# Side-chain replacements in a minibinder against a Jannaschia beta/gamma crystallin

This site on a beta/gamma crystallin from Jannaschia posed a problem of mixed chemistry. Arginines and hydrophobic side chains lay together on its strands, while the adjoining loops carried aspartates, prolines and leucines. A binder had to cover nonpolar surface while accommodating charges of both signs.

Target sequence, possibly one domain of the protein: MHSFLTYPLLVSLTLFAAPAFAERTMTADEFAQMVTGKTLYFNRFGEAFGAEQYFDDKRVIWAFENGQCQRGIWFENAAGEICFIYDNDPGSQCWNFLEGDGGEYRARLAGADPSQDLVTRKIGTDALDCPLPDLGV

Starting minibinder, 71 residues: MIKELKDAVYNVGYSLLVKNGDKMSPESFQKIMYASDYALDKLSEAEKSGDYTEEELEELVEEFLEVVEEN

The two are predicted to dock like this:
């Protein structure tokens, strides 16, 4: 007398999982086409966080809001993630770049909670000022 | 010719950093990255201006390669 009637209803509820959505992960080619020659300005937690300028040879300049900057490159890893290395950090950071409804772009560190996303605030063509830091090189 | 030199600098410098960066000293990592950036910046300036000699480009690339080999 244990009711099997509840299991068919649970199976029916799983069919609600199909609204089409919202954001999708960009391929490295889509990412390159979107960013090359531009400077993207990012918010994190709803506040201005930094900006990154993208060159046509996969080089980048990142500038924090406090004016400190770093030079680096991006590349695609085997998982299709967009990875960055910077002059002050030998370790790579890998991200998923997401295109949402209305053309909003987000960067999500691989494995991170979406609440920590960088969200584009502005896209422009201004150059960032990041001179090579060591005159004694 | 400059495009090919830029590709060579990228492949020797940055590809090495991507593959081996976590096994390098921080000093070697920075030196190779700065030398790569400097060479690519100068090659891009030369490409845009057209104001260069082949000797200047050869010296630029040789200086870059010396940094890579020493680090």
């Amino acid at each position: 007398m244990h009711s099997f009637l509840t299991y068919p209803l649970l199976v029916s509820l799983t069919l609600f999982a199909a609204p089409a959505f919202a954001e999708r992960t960009m391929t490295a080619d889509e990412f390159a086409q979107m960013v090359t020659g531009k400077t993207l300005y990012f918010n994190r937690f709803g506040e201005a966080f930094g900006a990154e300028q993208y060159f046509d040879d996969k080089r980048v300049i990142w500038a924090f809001e406090n004016g400190q900057c770093q030079r680096g490159i991006w590349f695609e890893n085997a998982a299709g993630e967009i990875c960055f290395i910077y002059d002050n950090d030998p370790g790579s950071q890998c991200w998923n770049f997401l295109e949402g409804d209305g053309g909003e772009y987000r960067a999500r560190l691989a494995g991170a909670d979406p609440s920590q996303d960088l969200v584009t605030r502005k896209i422009g063509t201004d150059a960032l000022d990041c001179p090579l830091p060591d005159l004694g090189v | 010719m400059i495009k090919e030199l830029k590709d060579a600098v990228y492949n020797v410098g940055y590809s090495l950093l991507v593959k081996n960066g976590d096994k390098m000293s921080p000093e070697s990592f920075q030196k190779i990255m700065y030398a790569s950036d400097y060479a690519l910046d100068k090659l891009s300036e030369a490409e845009k201006s057209g104001d260069y000699t082949e000797e200047e480009l050869e010296e630029l690339v040789e200086e870059f390669l010396e940094v890579v080999e020493e680090n």

All structures and outcomes described here were predicted by computation, and none was checked by experiment.

In the starting model, the binder's first helix placed Tyr14 against target Arg59 and Ile73, and Val18 against target Phe75. On its second helix, Phe29, Gln30, Met33 and Tyr34 gathered around target Asp87, while Asp37 and Asp41 formed salt bridges with target Arg59 and Arg71. Each candidate was made from the current lead and compared with it.

## D41E

Replacing binder Asp41 with glutamate left predicted affinity about the same, and the starting design remained the current lead. On the second helix, aspartate had paired with target Arg59 and Arg71, whereas the longer glutamate only grazed Arg59 and Leu132. Binder Asp37 also lost its salt bridge to target Arg59, and binder Met33 its contact with target Tyr86. New packing of binder Tyr10 against target Lys58 may have partly compensated.

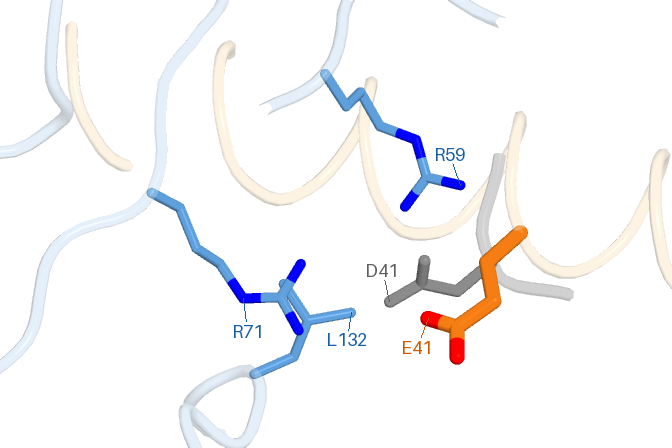
D41E near target Arg59, Arg71 and Leu132, with the old side chain in gray, the new one in orange and target residues in blue. Here and below, any dashes link polar atoms that lie close in one sampled model; the text goes by what most predictions agree on, which may be fewer bonds.

## V12I

V12I, in the first helix, was computed to be neutral and was not kept. Neither valine nor the slightly larger isoleucine made lasting contact with the target, which probably explains why the extra carbon mattered so little.

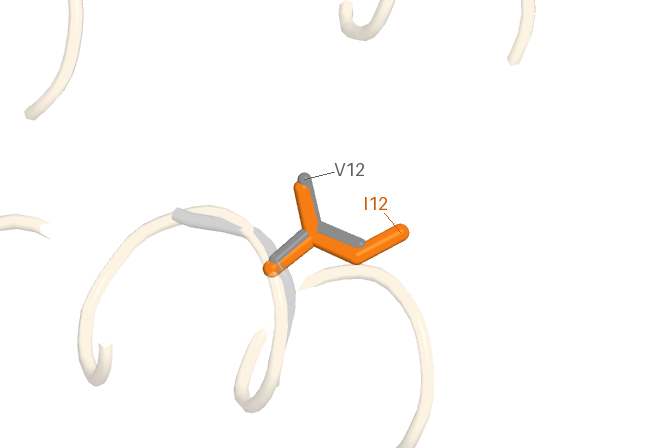
V12I on the binder, with no target residue close enough to be drawn.

## D22M

The D22M candidate came out ahead in the prediction and became the current lead. Binder Asp22, on the first helix, had only brushed target Pro90, while methionine settled against it. A nonpolar side chain plausibly suited the proline ring better than a carboxylate, which is costly to remove from water. The gain came despite the loss of the salt bridge between binder Asp41 and target Arg71.

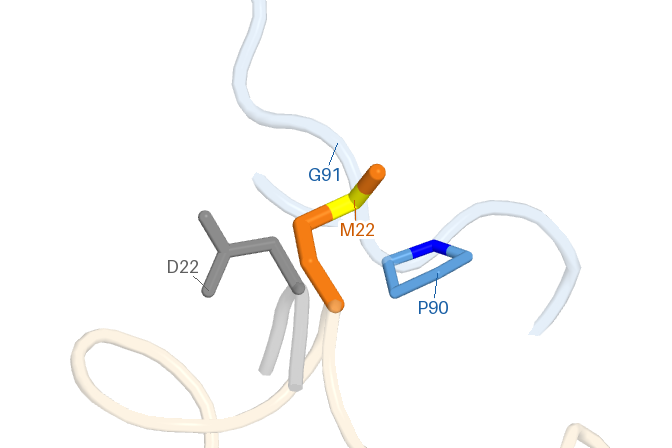
D22M beside target Pro90 and Gly91.

## V18K

Predicted affinity decreased sharply with V18K, which was set aside. Binder Val18 had rested on target Phe75. Lysine reached both Phe75 and Ile73, but binder Met33 lost contact with target Ile85. Touching more of the target was not enough, probably because it brought a charged group onto a hydrophobic patch.

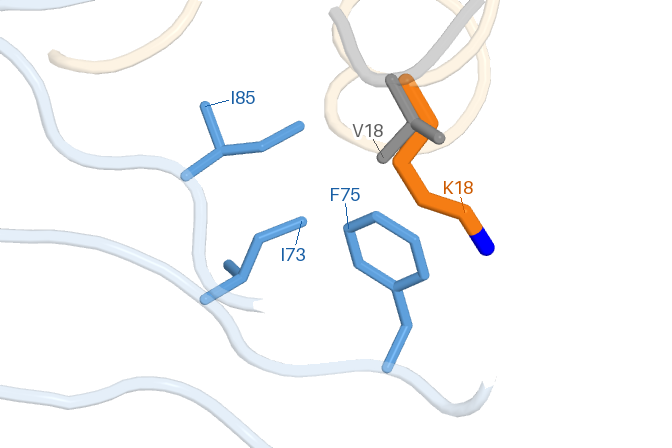
V18K with target Ile73, Phe75 and Ile85.

## L17E

L17E was expected to hurt binding severely and was dropped. Binder Leu17, on the first helix, had made only glancing contact with target Ile85, yet with glutamate the binder could not be placed reliably. So slight a contact does not explain the result, although the leucine may have supported the binder's own fold.

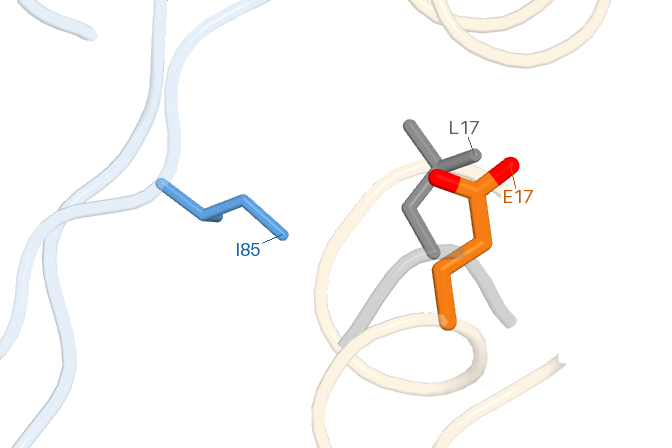
L17E near target Ile85.

## D41Y

Tyrosine at binder position 41 was computed to be highly unfavorable, leaving the current lead unchanged. Aspartate had formed a salt bridge with target Arg59, and the candidate had no dependable bound arrangement. Since glutamate had been tolerated, the loss of negative charge, the bulk of the ring or both were likely causes.

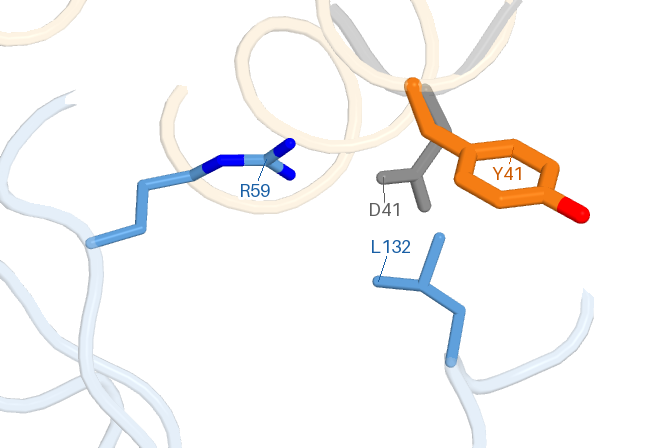
D41Y laid onto the earlier design's pose, with target Arg59 and Leu132.

## Y34M

Y34M came out far behind in the prediction and was not adopted. On the second helix, binder Tyr34 had hydrogen-bonded to target Asp87 and lain against Asp87, Leu132, Pro133 and Leu135. With methionine, the binding geometry became uncertain. Methionine is hydrophobic but has neither a flat ring nor a hydroxyl, suggesting that nonpolar character alone was insufficient.

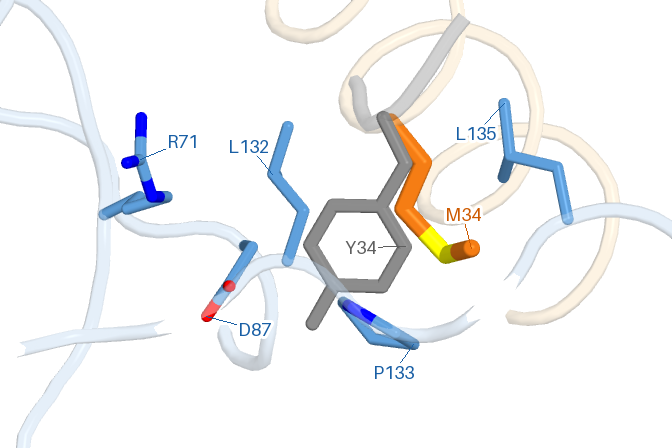
Y34M among target Arg71, Asp87, Leu132, Pro133 and Leu135.

## Y34E

Glutamate at the same binder position was expected to reduce affinity greatly, so Tyr34 stayed. No trustworthy complex emerged. In the tyrosine's place, a carboxylate would presumably have repelled target Asp87 and offered little to the nearby leucines and proline.

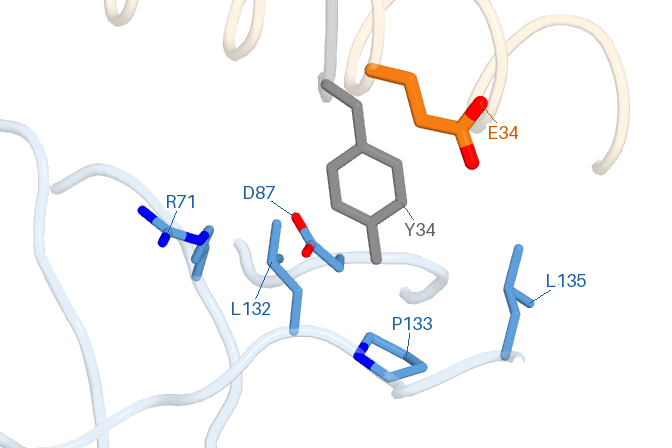
Y34E with target Arg71, Asp87, Leu132, Pro133 and Leu135.

## D37K

With D37K, predicted affinity decreased steeply, and the candidate was discarded. Binder Asp37 had formed salt bridges with target Arg59 and Arg71, made a backbone hydrogen bond to Arg59 and touched Leu132. The lysine candidate found no convincing placement, probably because it presented a positive charge to the arginines.

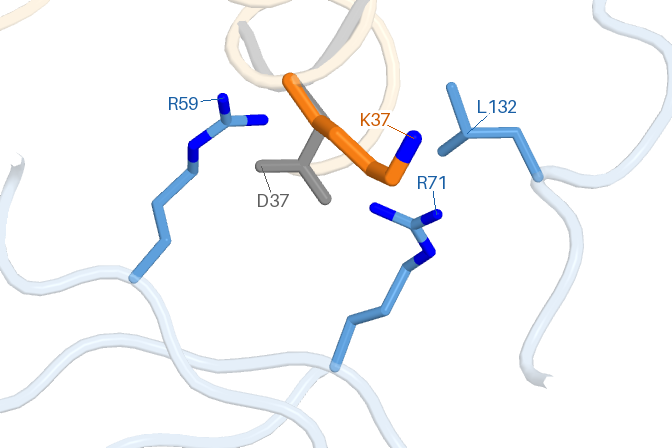
D37K laid onto the earlier design's pose, with target Arg59, Arg71 and Leu132.

## Q30K

Q30K was expected to enhance affinity and joined D22M in the current lead. Binder Gln30, on the second helix, had hydrogen-bonded to the backbone of target Asp87, and lysine lay against that residue instead. Binder Met33 gained contact with target Gly72, while binder Phe29 lost contact with target Asp89. A positive charge may have suited this acidic loop, although the lysine formed no salt bridge in the model.

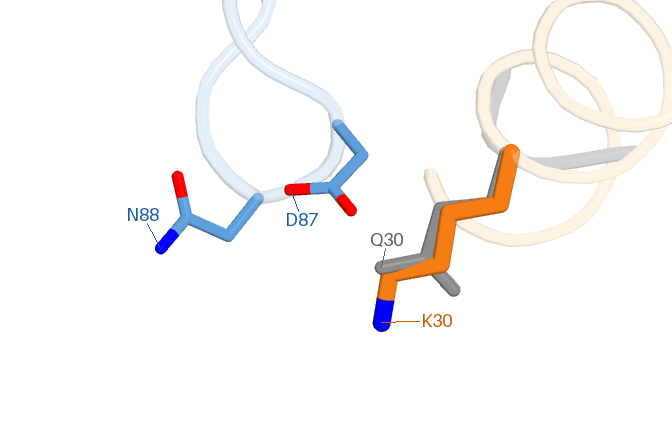
Q30K beside target Asp87 and Asn88.

## Y34K

Replacing binder Tyr34 with lysine was computed to be strongly unfavorable, and the tyrosine was retained. Lysine could in principle have paired with target Asp87, but no well-defined complex was obtained. Together with the methionine and glutamate results, this suggested a need for tyrosine's combination of a hydrogen bond to Asp87 and broad packing against target Leu132, Pro133 and Leu135.

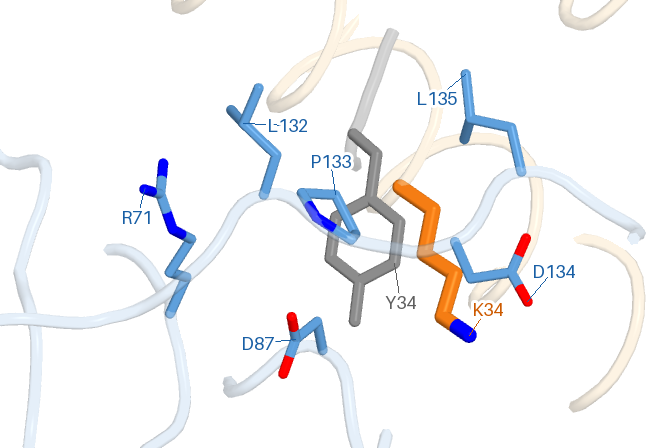
Y34K among target Arg71, Asp87, Leu132, Pro133, Asp134 and Leu135.

## K30M

The K30M candidate fell far behind the current lead in the prediction and went no further. Binder Lys30 had rested against target Asp87, which methionine scarcely reached, and binder Tyr38 lost its packing with target Leu132. Lacking both glutamine's amide and lysine's charge, methionine probably had little to offer this polar loop.

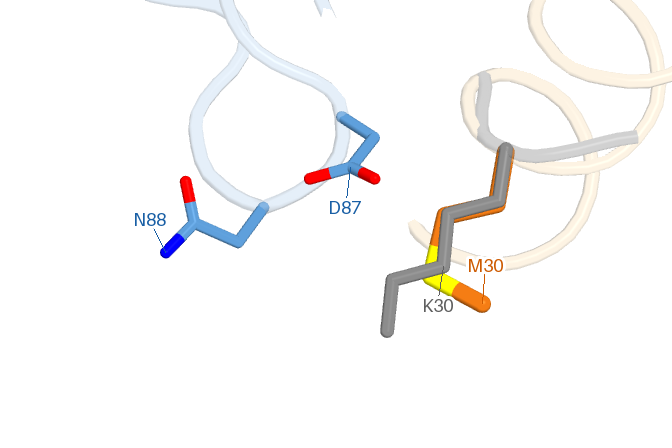
K30M near target Asp87 and Asn88.

## D41K

D41K was expected to hurt binding badly and was rejected. It removed the acid that had paired with target Arg59, and the binder's position on the target became unreliable. Repulsion from the arginine was a likely cause, consistent with only acidic residues having been tolerated at binder position 41.

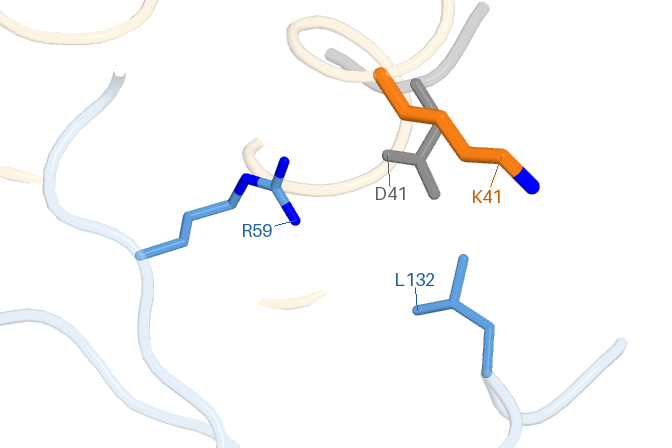
D41K with target Arg59 and Leu132.

## M22V

Predicted affinity was essentially unchanged by M22V, so the current lead kept Met22. Valine sat against target Pro90 as methionine had. The earlier gain over aspartate therefore seemed to reflect nonpolar contact or removal of the charge, more than methionine's particular shape.

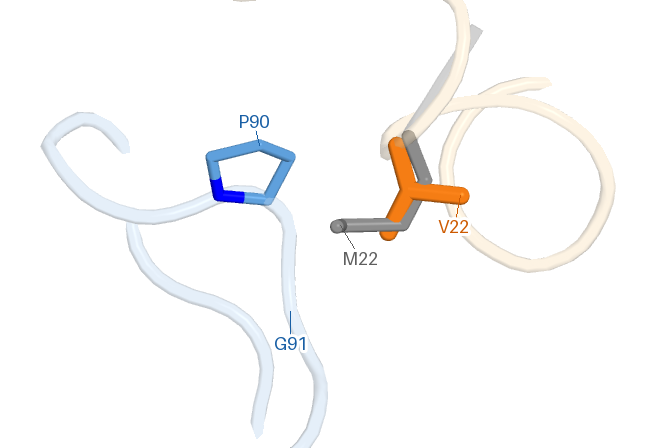
M22V beside target Pro90 and Gly91.

## L17W

Tryptophan in place of binder Leu17 was computed to be very unfavorable and was not retained. Leucine had only skimmed target Ile85, and the candidate gave no credible bound structure, so the contacts left the result unexplained. With glutamate also disfavored, the position may have needed a nonpolar residue of moderate size for the binder's helices to fit together.

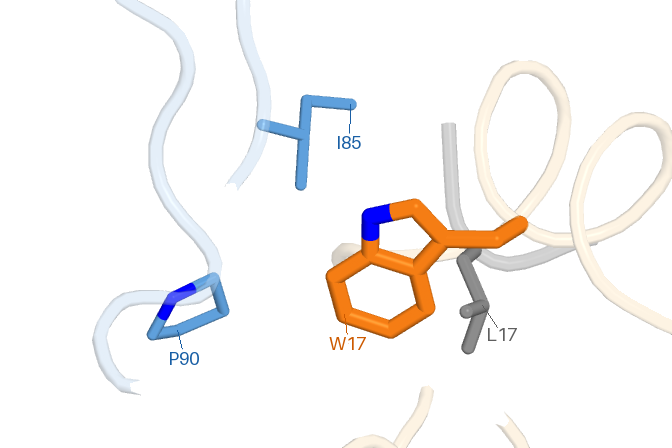
L17W near target Ile85 and Pro90.

## D37H

Predicted affinity increased greatly with D37H, which entered the current lead alongside D22M/Q30K. In the preceding lead, binder Asp37 had a salt bridge with target Arg71, a backbone hydrogen bond to Arg59 and contact with Leu132. Histidine nestled against target Arg59, Arg71, Gly72 and Leu132, hydrogen-bonding to Arg71 and to the backbone of Gly72. Its ring, usually neutral, could plausibly combine packing and polar bonding without the repulsion expected of lysine.

The first helix also changed its contacts. Binder Lys6 gained salt bridges with target Asp56 and Asp57, while binder Tyr14 left target Arg59 and Ile73. Part of the benefit may have come from this wider adjustment.

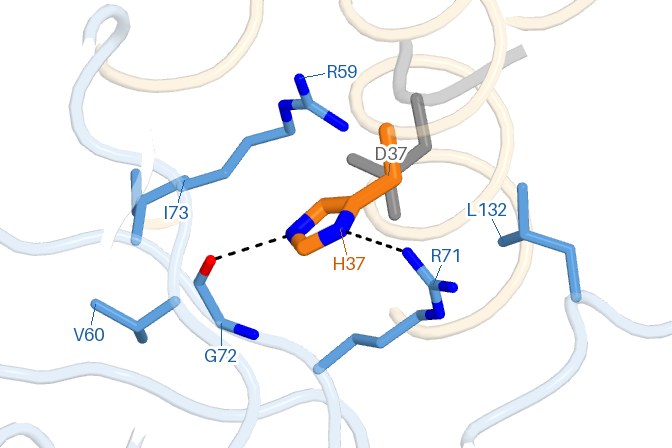
D37H among target Arg59, Val60, Arg71, Gly72, Ile73 and Leu132.

## L40M

L40M, on the second helix, was expected to reduce affinity substantially and was left out. Both side chains lay against target Asp57 and Arg59, so the local contacts did not explain the difference. Elsewhere, binder Tyr14 regained target Arg59 and Ile73, but binder Lys6 lost its packing against target Asp57. Binder Tyr10 also lost contact with target Ile73 and its hydrogen bond to the backbone of Trp74. The branched leucine may have held the helices in a better orientation than flexible methionine did.

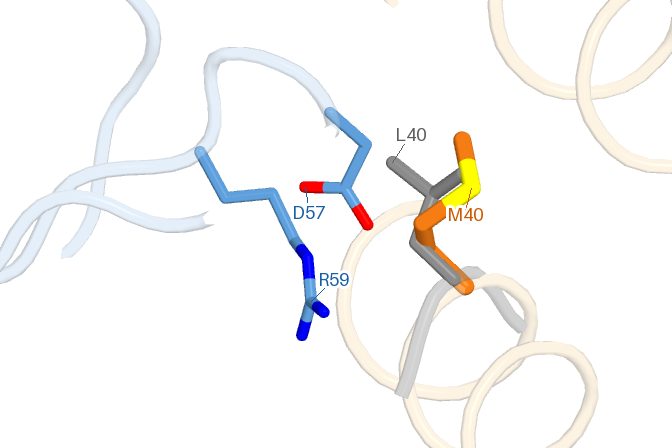
L40M beside target Asp57 and Arg59.

## M33Q

The M33Q candidate came out far behind in the prediction, and the current lead stood. Binder Met33, on the second helix, had fitted among target Arg71, Gly72, Ile85, Tyr86 and Asp87. Glutamine hydrogen-bonded to the backbones of Arg71 and Ile85 but kept packing only with Asp87. The new bonds apparently did not repay the lost packing and the cost of stripping water from an amide.

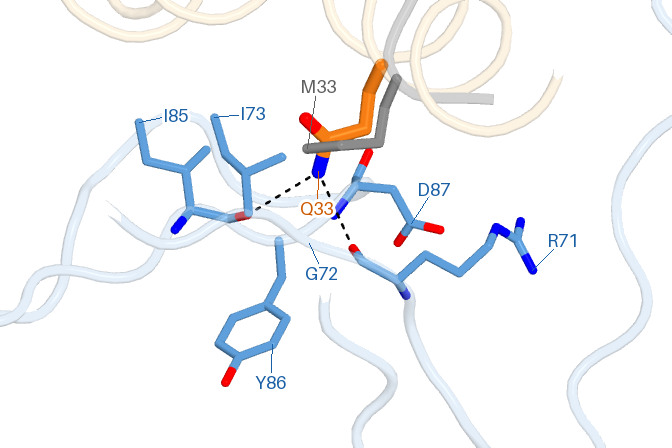
M33Q with target Arg71, Gly72, Ile73, Ile85, Tyr86 and Asp87.

## The resulting design

The best design overall was D22M/Q30K/D37H. It came out far ahead of the starting design in the prediction, and its interface was modelled with confidence.

Final sequence: MIKELKDAVYNVGYSLLVKNGMKMSPESFKKIMYASHYALDKLSEAEKSGDYTEEELEELVEEFLEVVEEN

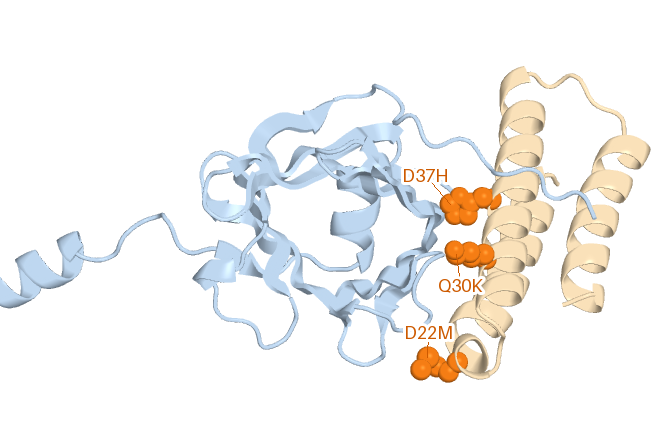
The whole final complex, with the target in pale blue, the binder in pale orange and the D22M/Q30K/D37H side chains as orange spheres.

## What the target wants from a binder

The predictions favored an interface carried mainly by the binder's second helix. Met33 supplied nonpolar packing across the target's strands, Tyr34 linked target Asp87 to the loop around Pro133, and His37 combined ring packing with hydrogen bonds beside the target's arginines. Around these, the preferred binder residues were lysine at position 30 by the acidic loop, leucine at 40, and either acid at 41 near target Arg59.

On the first helix, the predictions favored modest nonpolar side chains: leucine at 17, valine at 18 against target Phe75, and methionine or valine at 22 against target Pro90. Binder Lys6, Tyr10, Tyr14, Phe29 and Tyr38 also contacted the target but were never replaced, so their preferences remained unknown.

The models argued against lysine at binder positions 18, 34, 37 and 41, glutamate at 17 and 34, bulky aromatics at 17 and 41, and glutamine at 33. Methionine was no general substitute either, being favored at 22 but strongly disfavored at 30, 34 and 40. Nor did opposite charge always identify the preferred partner: facing the arginines at binder position 37, a ring able to pack and hydrogen-bond was predicted to do far better than a salt-bridging aspartate.